Q: The target is a RuvC-like resolvase from an unclassified Caudoviricetes virus, possibly just one domain of it.

Target sequence: MARSRVVMGADPGETTGLAAFAGGKIAWSAEVPNAIDGIIEFIATDQLPRFDVLVIESFIVEPDFVGRAFASEVLGILYAHAKSIGAEVYLQTRSQKALVKRGTEAERFAWLRSHGYEGSSHVLDAITHCLLRLRREKNLEVVRKHWP

Starting 92-residue minibinder: MSLAERRALIRFLRRLIREELRAADSDAVVDVTVIGPSGRRFRQRYYSNEEFLGSLPVDRVSRERLLRRLVRRIPDPRGSRRRRFVVDLDDD

Structure prediction before any mutation:
């Protein structure tokens, strides 16, 4: 019983976006509300699928930005969980989100939608991280489909 | 309700879920809202029927608990191409 390698992308925040790719195709996505309390319950109730790789958006914490504090806390919970199940973990910065050359966020989302991806900005950001990781891994199915 | 009757109901509900999903387009998106013990609503999307069916618990106890709490809402067939389910984890 061979199974595909599963790459989980995360956009941590007050609402956390999650997406999982199996075998080069999106298999699952979710939104988890309520920052750290939400993600703790999500994991404790077995709603988070198994994965082999976690890719999390990282950021520099700034004073007085509450949204980034939520992201830091959720990142910590997801990181600890990933390590507990033996998954590889990669951090990606905002500057690494370049799916399209010189693209704005709006252009990136339009590009994602043109490839059939749907969801909130949080889910689309999670998908972005998955695709960038899969491209870095040279997954041929993903590369040929998205960057012919 | 006797234990035997409960087991029969769960098998019947499981069969109905599998038949409904197999009758749908294999590329159909399955949206699931899970209501946790806190009342939080967790929205999830499965990108095929196979992915959703594979997400169901394999152990008997967890599967029976999930099937008891599965709340199905099927939109008007003429107006929706998605299958939507609600599962209430706090419904004991």
């Amino acid at each position: 019983m061979a199974r595909s390698r599963v790459v989980m992308g995360a956009d941590p925040g007050e609402t956390t976006g999650l997406a999982a790719f199996a075998g080069g195709k999106i298999a699952w996505s979710a939104e988890v509300p309520n920052a750290i309390d939400g993600i703790i319950e999500f994991i404790a109730t077995d709603q988070l699928p198994r994965f082999d790789v976690l890719v999390i958006e990282s950021f520099i914490v700034e004073p007085d930005f509450v949204g980034r504090a939520f992201a830091s806390e959720v990142l910590g919970i997801l990181y600890a969980h990933a390590k507990s199940i033996g998954a590889e973990v990669y951090l990606q910065t905002r500057s690494q989100k370049a799916l399209v050359k010189r693209g704005t966020e709006a252009e990136r989302f339009a590009w994602l939608r043109s490839h059939g991806y749907e969801g909130s900005s949080h889910v689309l950001d999670a998908i972005t991280h998955c695709l960038l990781r899969l491209r870095r891994e040279k997954n041929l199915e993903v590369v040929r489909k998205h960057w012919p | 309700m006797s234990l035997a009757e409960r087991r029969a109901l769960i098998r019947f509900l499981r069969r109905l879920i599998r038949e409904e999903l197999r009758a749908a387009d294999s590329d159909a998106v399955v949206d699931v809202t899970v209501i946790g013990p806190s009342g939080r609503r967790f929205r999830q999307r499965y990108y095929s029927n196979e992915e959703f069916l594979g997400s169901l618990p394999v152990d008997r106890v967890s599967r029976e608990r999930l099937l008891r709490r599965l709340v199905r809402r099927i939109p008007d067939p003429r107006g929706s191409r998605r299958r939507r389910f609600v599962v209430d984890l706090d419904d004991d």

How does this design sit?

A: Its second strand pairs backbone to backbone with the target's Ala27, Ser29 and Glu31, while side chains reach the target's Trp28 and the helix around its Glu41. Every structure and outcome here is a computed prediction, untested by experiment.

Q: Take the binder's Phe42 to Tyr and Tyr46 to Thr, both in that strand. Is this a stronger or weaker binder than the start, our incumbent?

A: Much weaker, by prediction, with no reliable pose. Originally, binder Phe42 nestles among the target's Val32, Pro33, Gly38, Glu41, Phe42 and Gln47, and binder Tyr46 lies against target Trp28. Either substitution could be responsible.

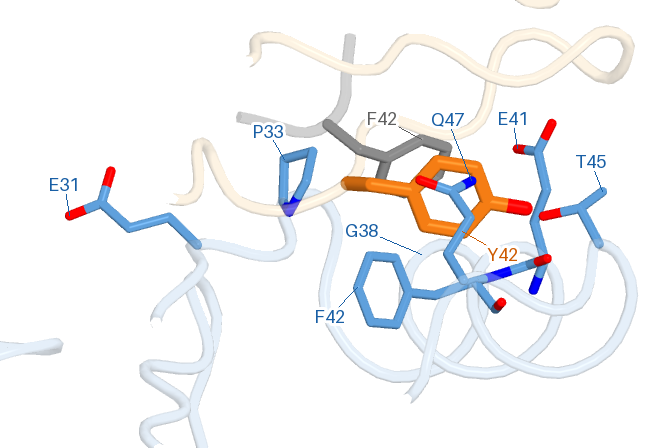
Phe42 to Tyr, overlaid on the earlier pose near target Pro33, Glu41 and Phe42, with the old side chain gray, the new orange and target residues blue. In every panel, a dashed line is a polar contact in that particular model; some don't hold up in repeat predictions, and the text doesn't count them.

Q: Gain, loss or no change from the binder's Val34 to Asn, Tyr46 to Leu and Tyr47 to Leu?

A: A large predicted loss, again without a settled pose. The first strand's Val34 normally touches target Gln47, and Tyr47 covers target Ile26 through Ser29. Removing neighboring aromatic rings may strip too much packing from the paired strand.

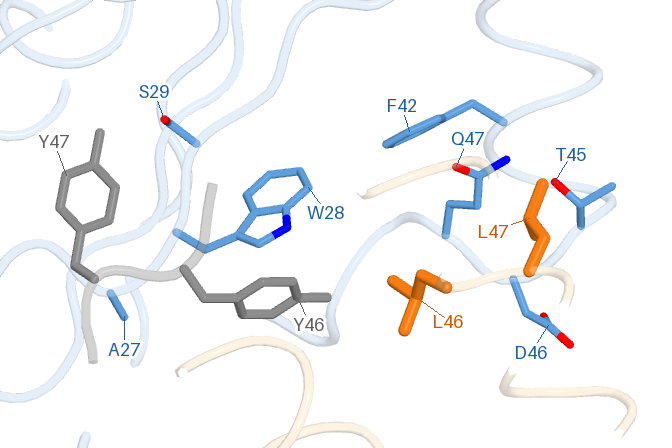
Tyr46 to Leu and Tyr47 to Leu, overlaid on the earlier pose near target Ala27, Trp28 and Ser29.

Q: Do the binder's Arg40 to Lys and Phe42 to Ser reduce affinity?

A: Yes, predicted affinity falls. Lys40, in the pairing strand, lacks arginine's salt bridge to target Glu41 and hydrogen bond to target Asn34. Ser42 hydrogen-bonds to target Gln47 but leaves most of the ring's pocket unfilled.

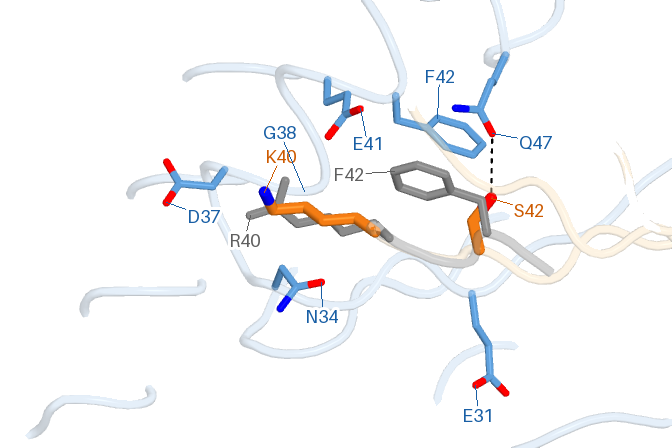
Arg40 to Lys and Phe42 to Ser, with target Asn34, Glu41, Phe42 and Gln47.

Q: With Glu5 to Gln and Phe42 to Tyr, would the binder hold the target less well?

A: No, it is expected to bind about as well. Position 5, in the first helix, makes no lasting contact either way. Tyr42 keeps the ring's packing and adds hydrogen bonds to target Glu41 and the backbone of target Gly38, without evident benefit. That points to Thr46 as the likelier culprit earlier.

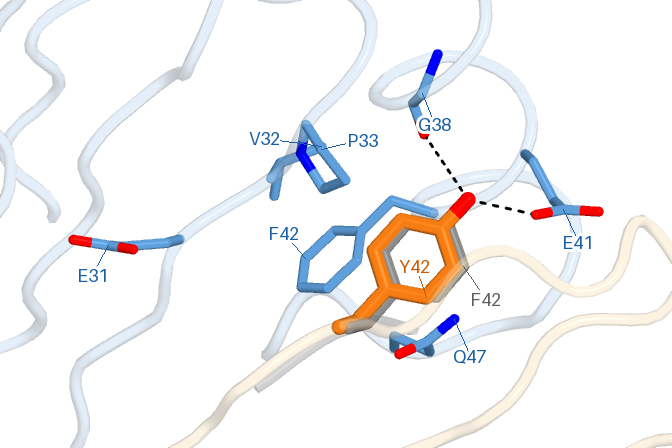
Phe42 to Tyr, with target Pro33, Gly38, Glu41 and Phe42.

Q: What do the binder's Phe42 to Leu, Arg45 to Tyr and Glu51 to Ile do?

A: They leave predicted binding about unchanged, though the pose shifts. Leu42 fills part of the pocket. Tyr45 keeps the strand pairing but loses the salt bridge to target Glu118. In the second helix, Ile51 trades target Ala27 for Val6 and Pro49, and the first helix reaches target Ala44 and Thr45. Gains may offset losses.

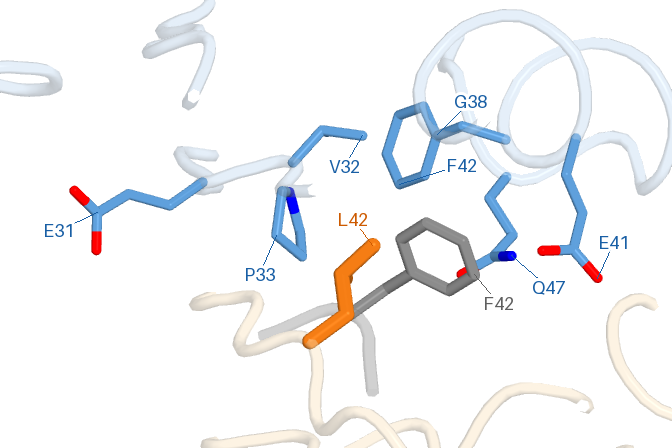
Phe42 to Leu, with target Val32, Pro33 and Phe42.

Q: Would the binder's Phe42 to Tyr, Glu51 to Asp and Leu70 to Tyr be a gain or a loss?

A: A large predicted gain, making this the incumbent. Tyr42 again adds its hydrogen bonds. The shorter Asp51 leaves target Ala27 to hydrogen-bond with target Ser4 and rest against Ala22, while the binder's Leu3 and Arg7 engage target Thr45. Tyr70, in the third helix, makes no stable contact. Since Tyr42 brought no gain earlier, Asp51 is a plausible contributor, but it is not isolated.

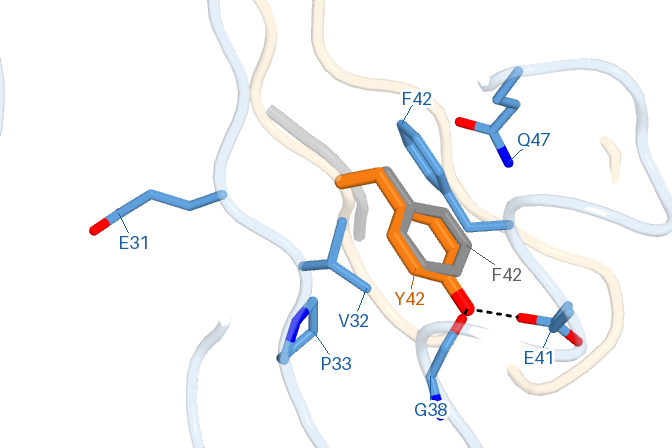
Phe42 to Tyr, with target Val32, Gly38, Glu41 and Phe42.

Q: Is a design with Tyr42 to Glu and Arg45 to Met stronger or weaker than this new incumbent?

A: Far weaker in the prediction, with no dependable pose. Glutamate would bring a negative charge into a largely nonpolar pocket beside target Glu41, and methionine cannot form a salt bridge with target Glu118. Both could contribute.

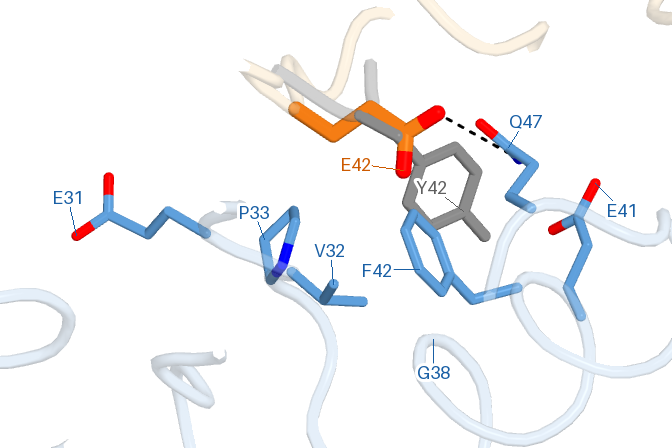
Tyr42 to Glu, with target Pro33, Glu41 and Phe42.

Q: Gain, loss or no change from the binder's Arg11 to Lys and Pro37 to Lys?

A: No real change is predicted. Lys11, in the first helix, drops the salt bridge to target Asp46. In the loop, Lys37 loses proline's contact with target Thr45, but its backbone hydrogen-bonds to target Glu41 as binder Ser38 lets go, perhaps an even exchange.

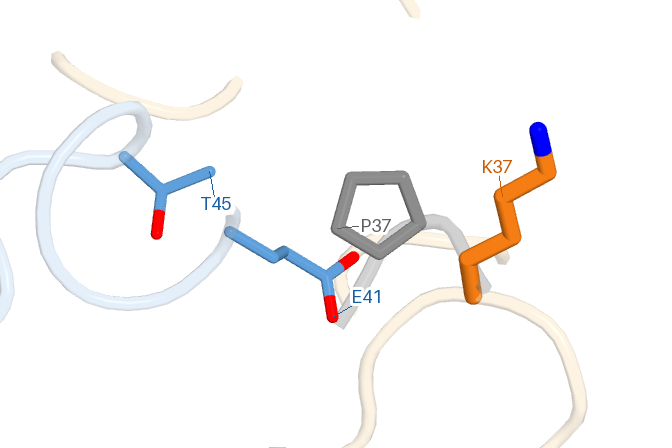
Pro37 to Lys, with target Glu41 and Thr45.

Q: Do the binder's Arg15 to Gln and Tyr46 to Asp reduce affinity?

A: Yes, computed affinity drops sharply. Position 15, in the first helix, has no regular partner before or after. Asp46 only grazes target Ala27 and Trp28, and a small charged group is probably a poor replacement for a ring against tryptophan.

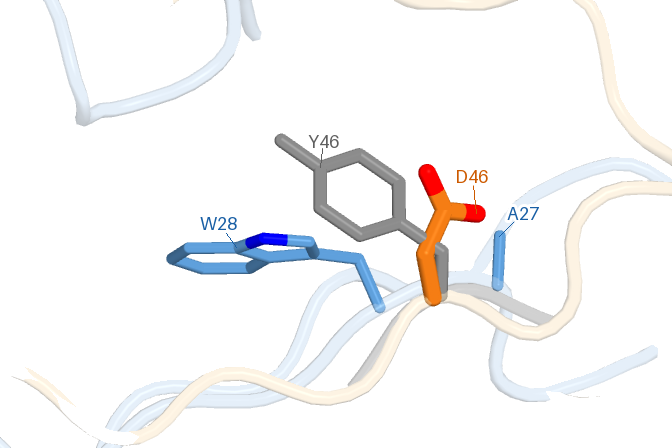
Tyr46 to Asp, with target Ala27 and Trp28.

Q: Would the binder do less well with Arg7 to Met and Val34 to Ala?

A: No, about as well, by prediction. Met7 still touches target Asp46 but loses the salt bridge there and the hydrogen bond to target Ala44's backbone. Ala34 scarcely reaches target Gln47. These contacts appear dispensable.

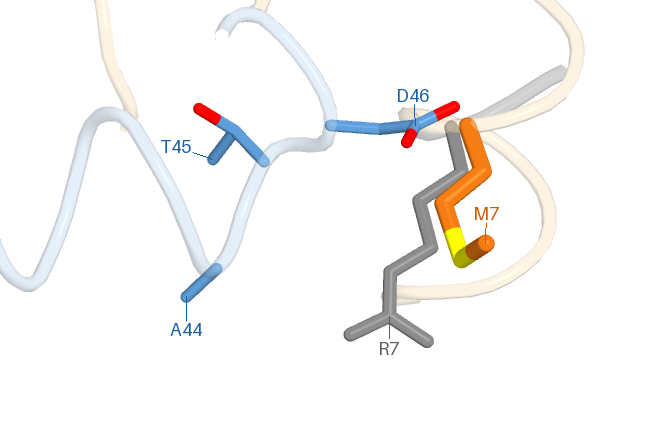
Arg7 to Met, with target Ala44, Thr45 and Asp46.

Q: What do the binder's Ile10 to Arg and Arg40 to Lys do?

A: They impair predicted binding. Arg10 touches target Gln47 as isoleucine does, but elsewhere the first helix loses contact with target Thr45. Lys40 gives up target Asp37 and the salt bridge to Glu41. Both Lys40 designs fare worse, suggesting that arginine's longer reach matters, though neither isolates it.

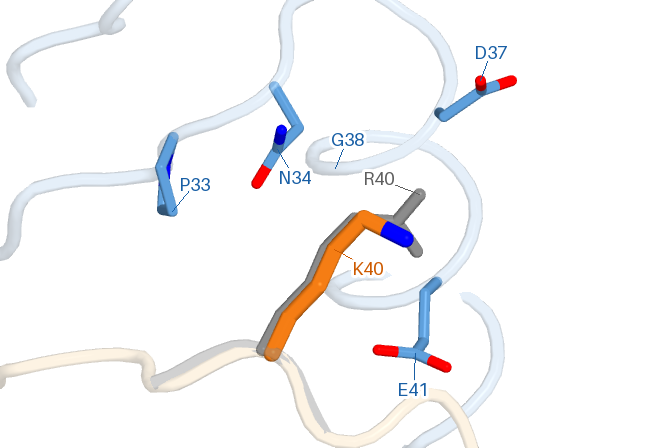
Arg40 to Lys, with target Asn34, Asp37 and Glu41.

Q: Would the binder's Arg45 to Met and Phe52 to Val be a gain or a loss?

A: A predicted loss. Met45 keeps the strand pairing but merely touches target Glu118. Val52, in the second helix, retains target Ala27 and Trp28 but no longer reaches Pro49. The smaller side chain may matter, since the Tyr45 design copes without that salt bridge.

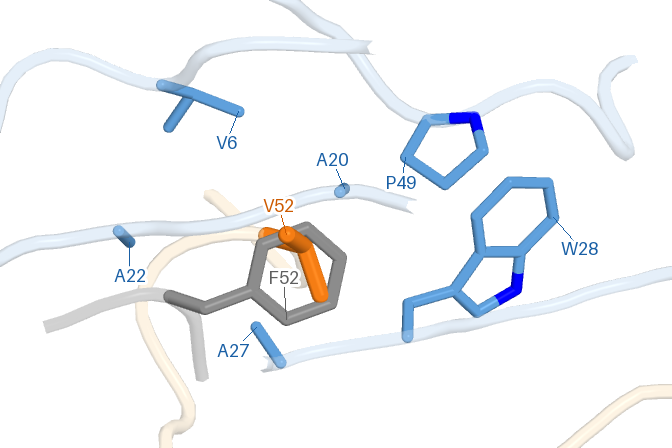
Phe52 to Val, with target Ala27, Trp28 and Pro49.

Q: Is the binder stronger or weaker with Tyr46 to Pro, Ser62 to Ala and Asp90 to Arg?

A: Weaker, as modelled. Loop positions 62 and 90 make no persistent contact in either form. Pro46 just brushes target Trp28, and proline generally suits strands poorly, so it is the likeliest cause.

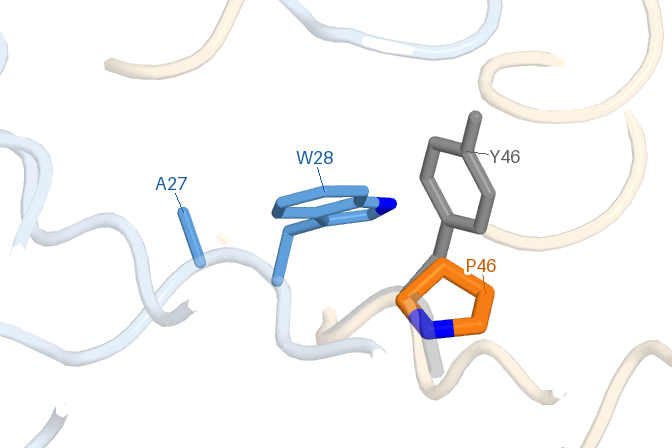
Tyr46 to Pro, with target Ala27 and Trp28.

Q: Gain, loss or no change from the binder's Leu3 to Ala, Arg68 to Pro and Val71 to Pro?

A: Essentially no predicted change. Ala3 loses leucine's contact with target Thr45, which seems peripheral. Positions 68 and 71, in the third helix and third strand, have no consistent target partner, though prolines can strain such structures.

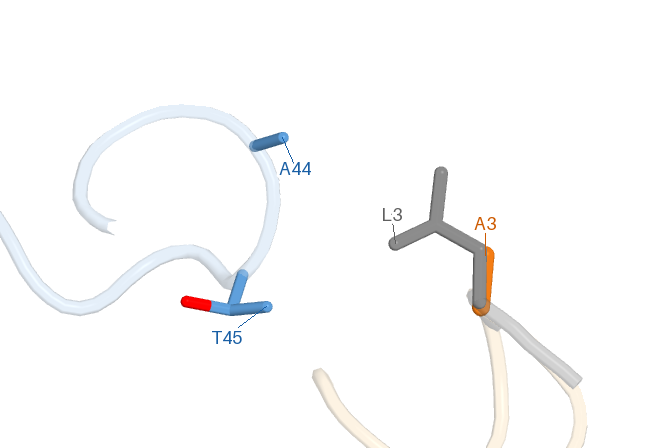
Leu3 to Ala, with target Ala44 and Thr45.

Q: Do the binder's Arg11 to His, Arg14 to Asn and Asn49 to Met reduce affinity?

A: Yes, predicted affinity falls steeply. The first helix loses Arg11's salt bridge to target Asp46 and Arg14's hydrogen bonds to the backbone of target Asp46 and Gln47. In the loop, Asn49 hydrogen-bonds to the backbone of target Ala22, Lys25 and Ile26, which methionine's side chain cannot do. Losing Arg11's bridge is tolerated in the Lys11 design, so positions 14 and 49 are the stronger suspects.

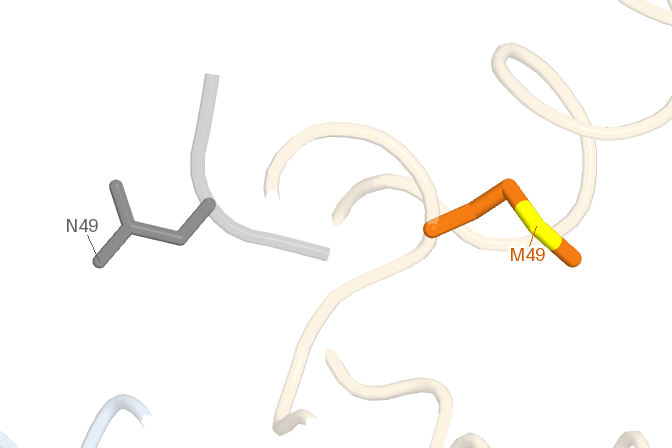
Asn49 to Met, with the earlier binder overlaid on the new pose and no target residues drawn.

Q: Would the binder do less well with Gln44 to Ile and Ser48 to Asn?

A: No, it is predicted to bind better, and becomes the incumbent. In the pairing strand, Ile44 gives up hydrogen bonds to target Trp28 and Gln47 but still packs against target Trp28 and Phe42. A nonpolar, strand-favoring residue plausibly suits that aromatic surface. Asn48, in the loop, has no steady partner, though an indirect effect remains possible.

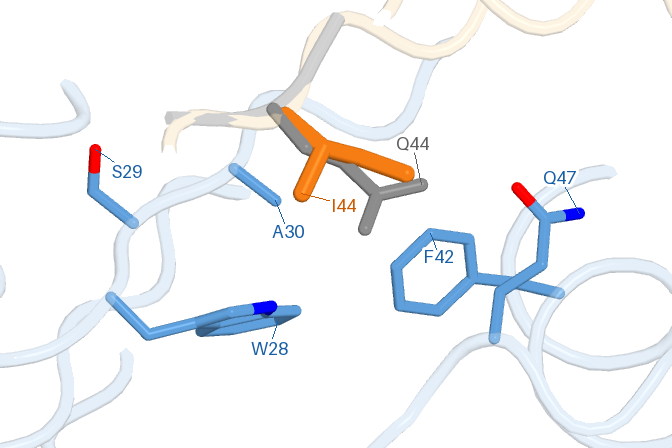
Gln44 to Ile, with target Trp28, Phe42 and Gln47.

Q: What do the binder's Arg7 to Ser, Val34 to Tyr and Tyr42 to Phe do?

A: They leave modelled binding about level. Ser7 hardly meets target Thr45 and Asp46, and Tyr34 touches target Gln47 as valine does. Binder Phe42 keeps most of the packing without the hydroxyl's hydrogen bonds, again suggesting that the ring matters more.

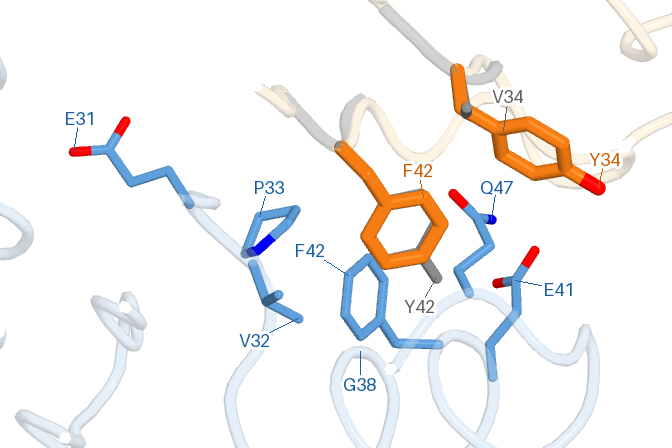
Tyr42 to Phe and Val34 to Tyr, with target Gly38, Glu41, Phe42 and Gln47.

Q: Would the binder's Arg6 to His, Arg45 to Lys and Tyr47 to Arg be a gain or a loss?

A: A loss is predicted. His6, in the first helix, gains contact with target Thr45. Lys45 loses the salt bridge to target Glu118, and Arg47 forms one instead but leaves target Trp28. The backbone pairing survives, so lost aromatic packing may be the cost.

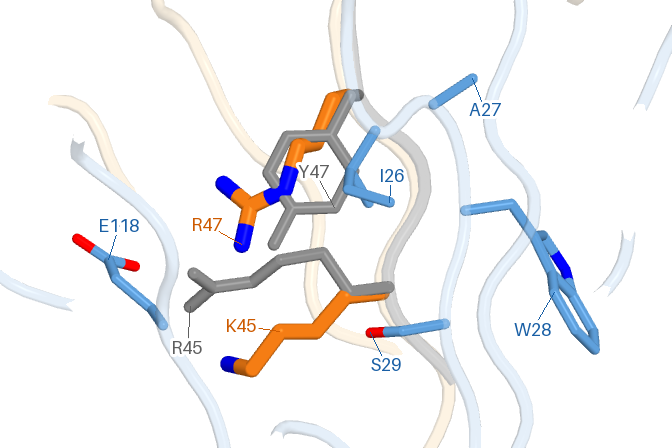
Tyr47 to Arg and Arg45 to Lys, with target Ala27, Trp28 and Glu118.

Q: Which design is best overall?

A: The one carrying Phe42 to Tyr, Gln44 to Ile, Ser48 to Asn, Glu51 to Asp and Leu70 to Tyr. It is predicted to bind far better than the start, with a confidently modelled interface.

Final sequence: MSLAERRALIRFLRRLIREELRAADSDAVVDVTVIGPSGRRYRIRYYNNEDFLGSLPVDRVSRERLLRRYVRRIPDPRGSRRRRFVVDLDDD

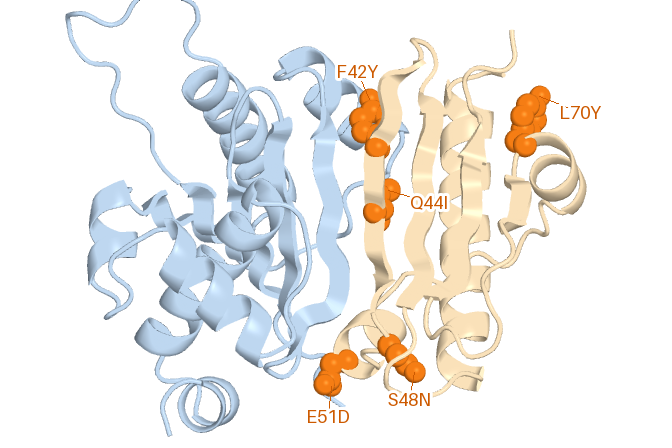
The final complex, with the target pale blue, the binder pale orange and side chains that differ from the start as orange spheres.

Q: What does this target want from a binder?

A: The predictions favor a strand paired with target Ala27 to Glu31 and well-packed side chains along it. On the binder, that means Tyr or Phe at 42 in the pocket by target Phe42, with Leu tolerated in a shifted pose, and Ile44, Tyr46, Tyr47 and Phe52 around target Trp28. The favored polar support is binder Arg40 by target Glu41, Asn49 against the target's backbone, Asp51 by target Ser4, and probably Arg14 by target Asp46. Binder positions 3, 7, 34 and 37 look more forgiving.

Most of this is inferred from combined substitutions, but the predictions argue against small or acidic residues at binder position 42, lysine at 40, and giving up the rings at 46, 47 or 52.